# Side-chain replacements in a nanobody designed against RimI

The target was ribosomal protein S18 acetylase RimI from Alphaproteobacteria.

Target sequence: MSAFRTSLRRMQQALLSVRSAKADDIAGLADVYAAAWVHAYRGIIPGRELDRMVRHRGARWWRAAMQRGSGLLVADFEDSVAGYVSYGRNRDASARYSGEIYELYLLPEFQGLGFGRRLFRTAQDDLARRGYASLVVWALAENELATGFYEAMGGKVSGKALEYFGAKVCERVAFKFER

Starting nanobody, numbered sequentially rather than by an antibody scheme: QVQLQESGGGLVQPGSSLRLSCAASGFTFSKYNMHWVRQAPGKGPEWVSIIKAKDGSTNYATSVKGRFSISRDNPSKTLYLQMNSLRPEDSAVYYCAREFDLDGDYYDGGSKRLYRGQGTQVTVSS

The two are predicted to dock like this:
Amino acid sequence: MSAFRTSLRRMQQALLSVRSAKADDIAGLADVYAAAWVHAYRGIIPGRELDRMVRHRGARWWRAAMQRGSGLLVADFEDSVAGYVSYGRNRDASARYSGEIYELYLLPEFQGLGFGRRLFRTAQDDLARRGYASLVVWALAENELATGFYEAMGGKVSGKALEYFGAKVCERVAFKFER
Amino acid sequence: QVQLQESGGGLVQPGSSLRLSCAASGFTFSKYNMHWVRQAPGKGPEWVSIIKAKDGSTNYATSVKGRFSISRDNPSKTLYLQMNSLRPEDSAVYYCAREFDLDGDYYDGGSKRLYRGQGTQVTVSS
């Protein structure tokens, strides 16, 4: 990696802030979701299912999500939503008092810059302040970018699940993280 | 830890019946919608049936409708699949599966995530 690329990456990191989501972020959140889902899941789930998932995540959905009291952080880059992380209590009864990252997405142009790591660590720290000493995240098994990211973050594979997208059934893998 | 243990599979002739059982532990069984999913060799997973927690309503894949019956017993935390008039194309590993989503889950709508068991082999051979 050239010295120029290292300096550019440092400047980009300085322009990023991770903060709580607010109502003005809804359009940006919807855009991140749509772009990240299409980018990550093209060729894994059928296009009609993908479109349905994107349409489901309109402004009403996002307003409800912000009112649930679970965590929702935004990667703010020069007043634009570059990505987000949503997290909270683990939905799996077997992991009581464990936290979960529900979604961690970045717009494609902001991937590979360390922004995902900042979102992850900020969410992990907030989960710890909420009393969750460990956390889990579920990634589609065929999503090599996501599984590679969580492995690089030090996650250990801890389980498998099925995800049902209309008629398509896909596999997810769980990555567990402990303090 | 969520555990789902299927049993009752085996080798049978076409036209036979089998009843699969799934013993559940590690979660409040009565609150979760439950499914059967199957996977034949060399094929992707195929959804078979659902039974809903709230009202006990059921639904089935077209390929098994009228032949298979899903049921549950909440006190014993057991899910069942009664399979009648079995055909060679029903041969697969059958998985008991629990939905992840509960009321208030951030992942509501659009898709359903299922925690699956180890599976039980059903082979229908003449």

All structures and binding outcomes described here were computed, not measured.

## 1. K112F

Predicted binding by the K112F mutant trailed that of the starting design, which remained the baseline. In the binder's CDR3 loop, K112 had made a backbone-to-backbone hydrogen bond with target Y164. Phenylalanine could in principle make the same bond, and the mutant could not be placed reliably on the target, so the contacts left the loss unexplained.

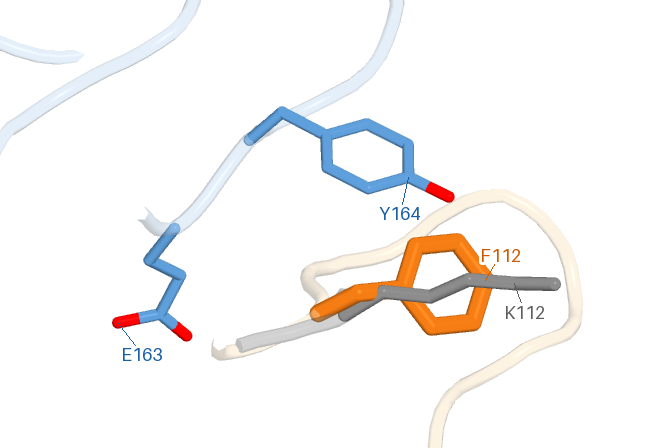
K112F beside target E163 and Y164, with the old side chain in gray, the new one in orange and target residues in blue. The close-ups each come from a single predicted structure, whose polar contacts are dashed; the text follows the consensus of the predictions, so the two can differ.

## 2. F100L

With F100L, the nanobody was predicted to bind less tightly, and the replacement was dropped. F100 in CDR3 had rested against target W138 and A161. The mutant gave no dependable model of the complex, but leucine probably covered the tryptophan less well than a broad aromatic ring did.

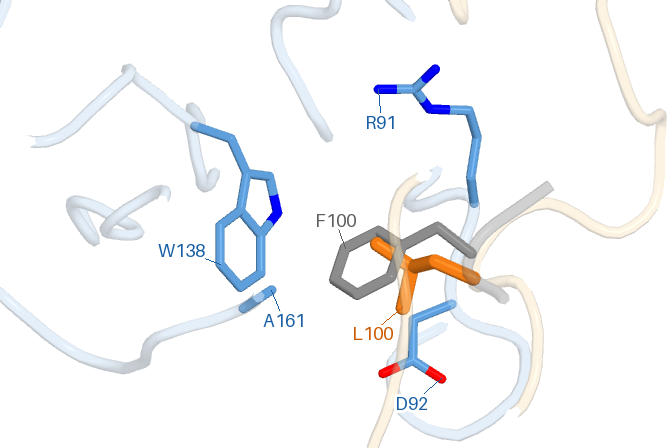
F100L with target R91, D92, W138 and A161.

## 3. G109P/R113Q

The computed binding call for G109P/R113Q was a loss, so the baseline stood. Within CDR3, G109 had only grazed target M53 and H56. Binder R113 had formed salt bridges with target E100 and E163 and lain against W138 and R172, despite the nearby positive charges of R91 and R172.

The mutant's position was uncertain. Glutamine cannot form salt bridges, and proline restricts a backbone that glycine leaves flexible, so either replacement could have been responsible.

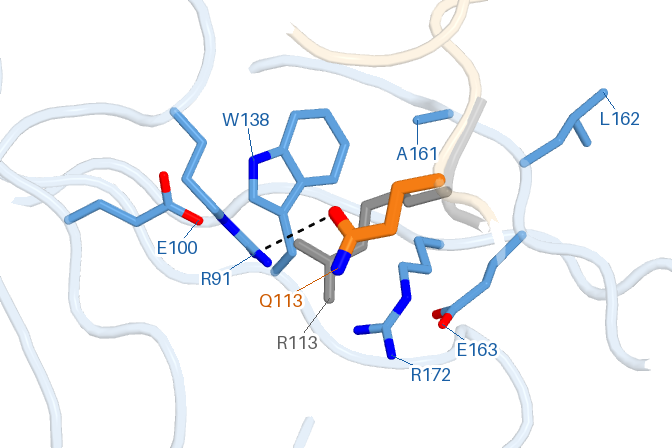
R113Q among target residues including R91, E100, W138, E163 and R172.

## 4. L102Y

Modelled binding by the L102Y mutant surpassed that of the baseline, and the replacement was carried forward. L102 in CDR3 had made no consistent contact, whereas tyrosine lay against target R91, a pairing that suits arginine's flat, charged end.

Elsewhere, binder D101 gained packing and a backbone hydrogen bond with target A93, and binder Y115 met target W138, although binder R113 lost its salt bridge to target E100. The tyrosine may have helped by settling its whole stretch of CDR3 against the target's R91–A93 loop.

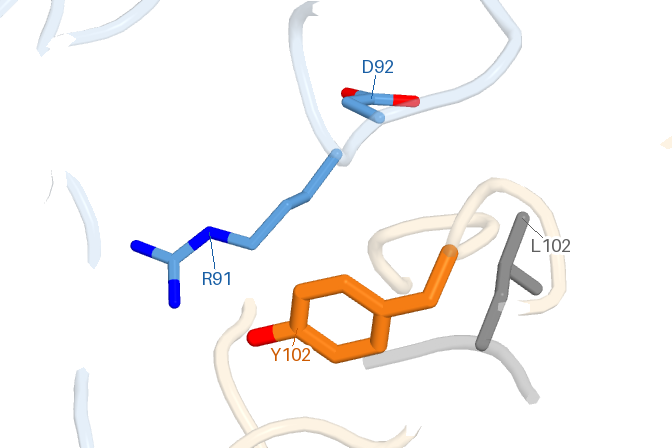
L102Y next to target R91 and D92.

## 5. Y115V

With Y115V, the nanobody was expected to hold the target less tightly, so tyrosine stayed. Y115 in CDR3 had hydrogen-bonded to target D92 and pressed against both D92 and W138. Valine, short and without a hydroxyl, kept no lasting contact.

Binder R98 also lost its hydrogen bond to target S94, and binder R116 lost its backbone bond and packing with target K160. New packing by binder H35 on target Y164 and binder L114 on target L162 apparently did not compensate.

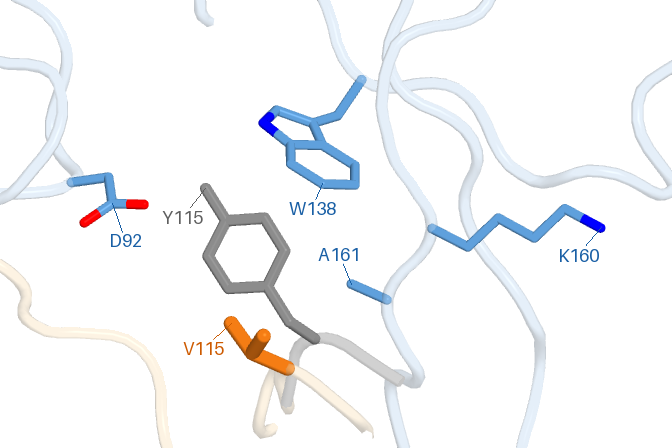
Y115V with target D92, W138, K160 and A161.

## 6. K112R/R113P

The binding prediction for K112R/R113P was a large loss, and neither CDR3 replacement was kept. Binder K112 had bonded to the backbone of target Y164, while binder R113 had formed a salt bridge with target E163 and touched W138, A161 and R172.

No reliable arrangement emerged for the mutant. Proline removed a charge and may have distorted a segment that paired with a target strand, though its effect was not separated from that of K112R.

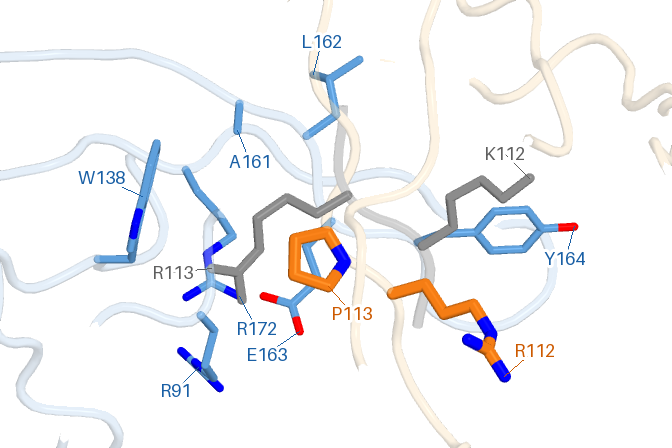
K112R/R113P near target residues including W138, A161, E163, Y164 and R172.

## 7. Y107D/R113P

Computed binding by the Y107D/R113P mutant fell short of the baseline, which was retained. Y107 in CDR3 had no stable contact in that baseline, and D107 gained a hydrogen bond from its backbone to target W61. P113, however, only brushed target L162 and E163, giving up arginine's salt bridge and packing.

Backbone bonds from binder D101 to target A93 and binder R116 to target K160 also disappeared, although binder L114 gained packing on target L162. This suggested a loosening beyond the replaced residues.

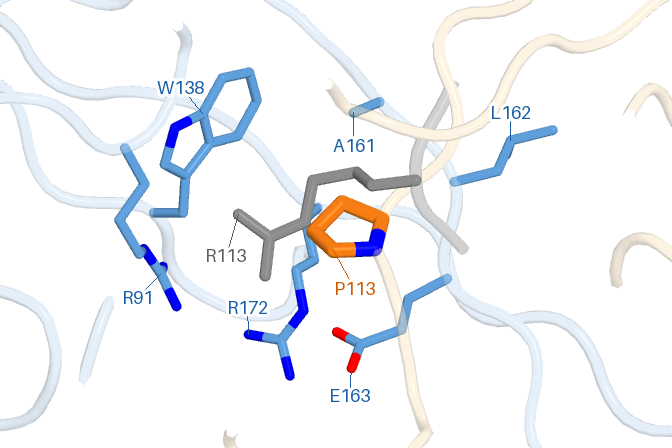
R113P with target residues including W138, A161, L162, E163 and R172.

## 8. S111T

With S111T, the nanobody was predicted to bind more tightly, and this mutant became the baseline. S111 in CDR3 had hydrogen-bonded to and packed against target E163. Threonine preserved both contacts and also reached target F165. Its extra methyl group probably supplied nonpolar contact with the ring while the hydroxyl kept its polar role.

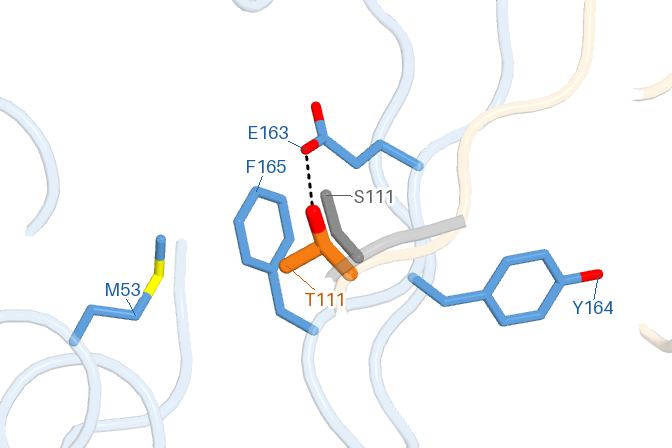
S111T beside target M53, E163, Y164 and F165.

## 9. Y102L/R113P

The computed call for Y102L/R113P was a large loss of binding, and the pair was discarded. In CDR3, Y102 had leaned on target R91, while R113 had contacted target A161 and R172 and formed the E163 salt bridge. The mutant could not be positioned with confidence. Undoing the favorable tyrosine and introducing proline plausibly both contributed.

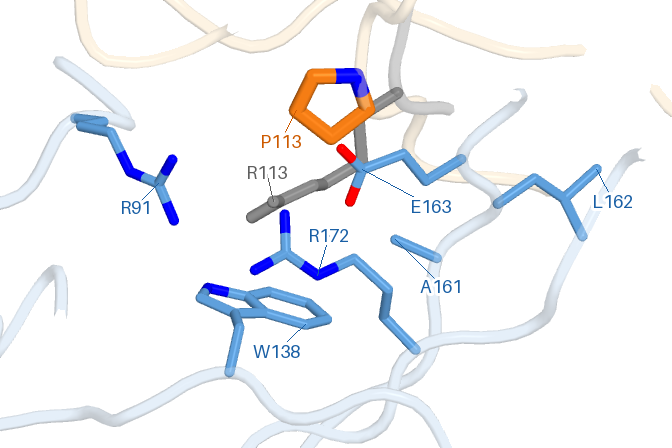
R113P amid target residues including R91, A161, E163 and R172.

## 10. F100M

Predicted binding by the F100M mutant lagged far behind that of the baseline, so phenylalanine remained. Methionine at this CDR3 position still touched target W138 but lost the contact with A161. As with leucine, a nonpolar side chain was not enough, suggesting that the ring's shape mattered. The lost contact did not readily explain so large a drop.

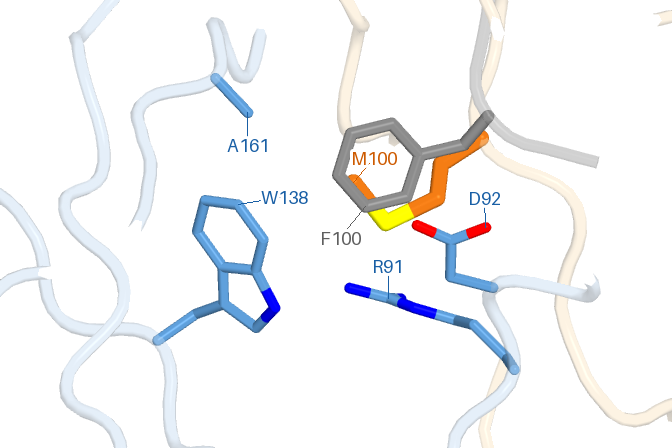
F100M near target R91, D92, W138 and A161.

## 11. F100L/L114M

With F100L/L114M, the modelled nanobody bound less tightly, leaving the baseline unchanged. Binder L100 kept its contact with target W138 but lost A161. Further along CDR3, M114 reproduced leucine's backbone bond with target L162 and its packing on Y164. F100L was the likelier cause, since it had been unfavorable alone, but L114M was never tried separately.

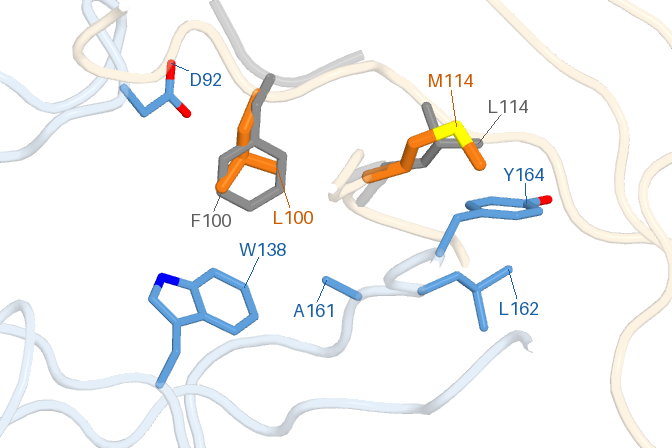
F100L/L114M with target D92, W138, A161, L162 and Y164.

## 12. Y107D/R113P

The binding prediction for Y107D/R113P, now on a baseline carrying T111, was a large loss, and the pair was again set aside. Binder Y107 had only skimmed target W61, whereas binder R113 had held the salt bridge to target E163, making proline the more plausible cause. This time no trustworthy complex emerged, so contacts could not show why the penalty was greater.

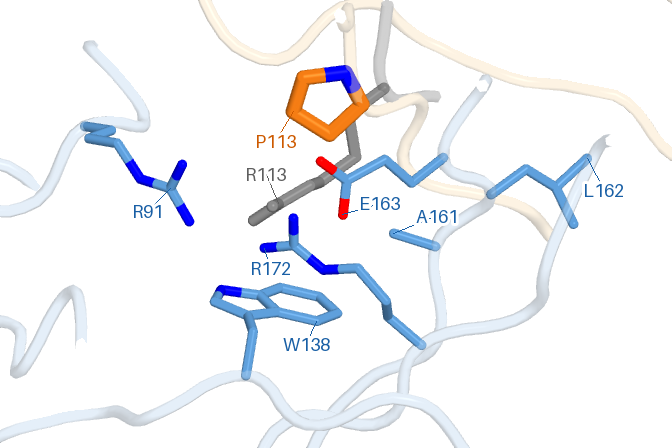
R113P alongside target residues including A161, L162, E163 and R172.

## 13. Y32H/Y115S

Modelled binding by the Y32H/Y115S mutant fell far below that of the baseline, and neither replacement was retained. Y32 in CDR1 had made only glancing contact with target D92 and S94, while Y115 in CDR3 had bonded to target D92 and packed against W138.

The mutant's placement was unresolved. Serine has a hydroxyl but, like valine, lacks tyrosine's ring and reach, which may explain both results at position 115. A contribution from Y32H could not be excluded.

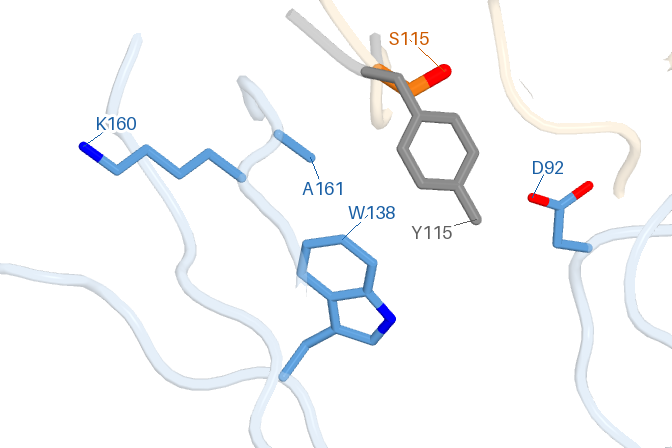
Y115S beside target D92, W138, K160 and A161.

## 14. D103N/G109S

With D103N/G109S, the nanobody was expected to bind about as tightly as before, and the baseline was kept. D103 in CDR3 had formed salt bridges with target R89 and R96. Asparagine lost these but retained the backbone bond with target R91, adding a hydrogen bond to the backbone of N90 and packing on A93.

Binder G109 had bonded through its backbone to target R52, whereas serine merely brushed target M53. The gains and losses may have roughly cancelled.

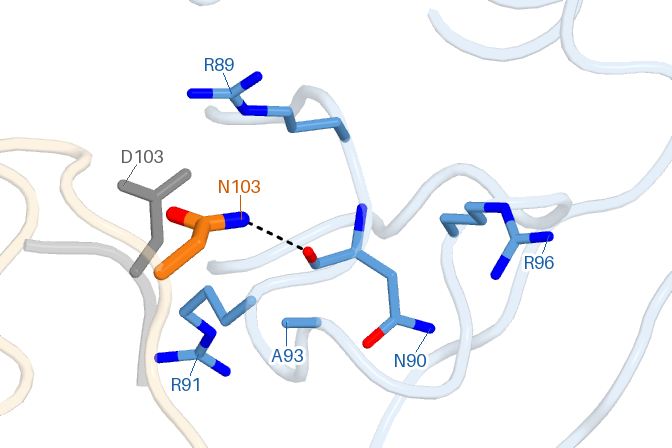
D103N with target R89, N90, R91, A93 and R96.

## 15. S57T/Y107R

The computed binding call for S57T/Y107R was a gain, and both replacements were carried forward. Neither serine nor threonine at CDR2 position 57 made persistent contact with the target. In CDR3, Y107 had lightly touched target W61, and arginine found no regular partner. The contacts did not explain the gain, and neither replacement could be credited alone.

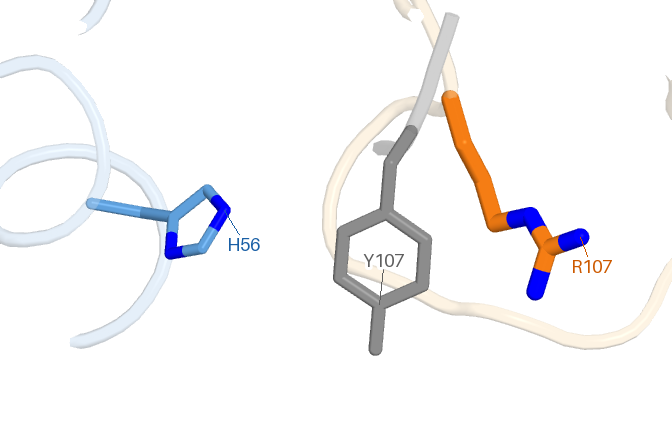
Y107R with target H56.

## The resulting design and what the predictions favored

The best design overall carried S57T/L102Y/Y107R/S111T. Its predicted binding was far better than that of the starting nanobody, and its interface was modelled with moderate confidence.

Final sequence: QVQLQESGGGLVQPGSSLRLSCAASGFTFSKYNMHWVRQAPGKGPEWVSIIKAKDGTTNYATSVKGRFSISRDNPSKTLYLQMNSLRPEDSAVYYCAREFDYDGDYRDGGTKRLYRGQGTQVTVSS

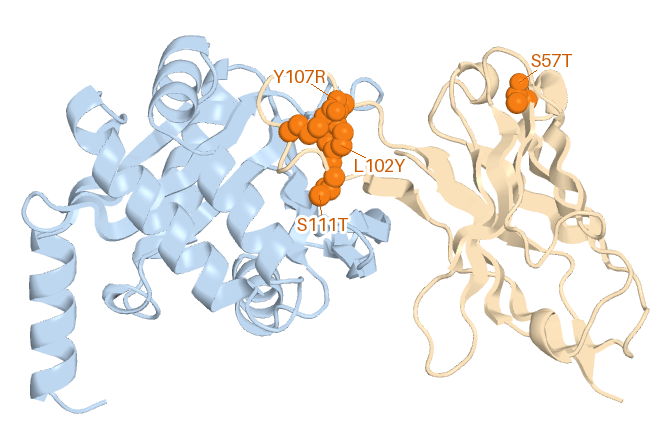
The whole final complex, with the target in pale blue, the binder in pale orange and side chains that differ from the start as orange spheres.

The predictions favored a binder whose backbone paired with a target strand, through hydrogen bonds from binder K112, L114 and R116 to target Y164, L162 and K160, respectively. Beside these, threonine suited position 111, bonding to target E163 while reaching F165. Arginine at 113 supplied a salt bridge to target E163, although it was never replaced alone.

They also favored three aromatic binder residues: F100 against target W138 and A161, Y102 against target R91, and Y115 against target D92 and W138. Binder positions 103, 107 and 109 appeared more tolerant, judging from paired replacements. The changes to avoid, on these predictions, were nonaromatic side chains at 100, short ones at 115, phenylalanine at 112, and combinations that removed R113, particularly those placing proline within the strand-pairing segment.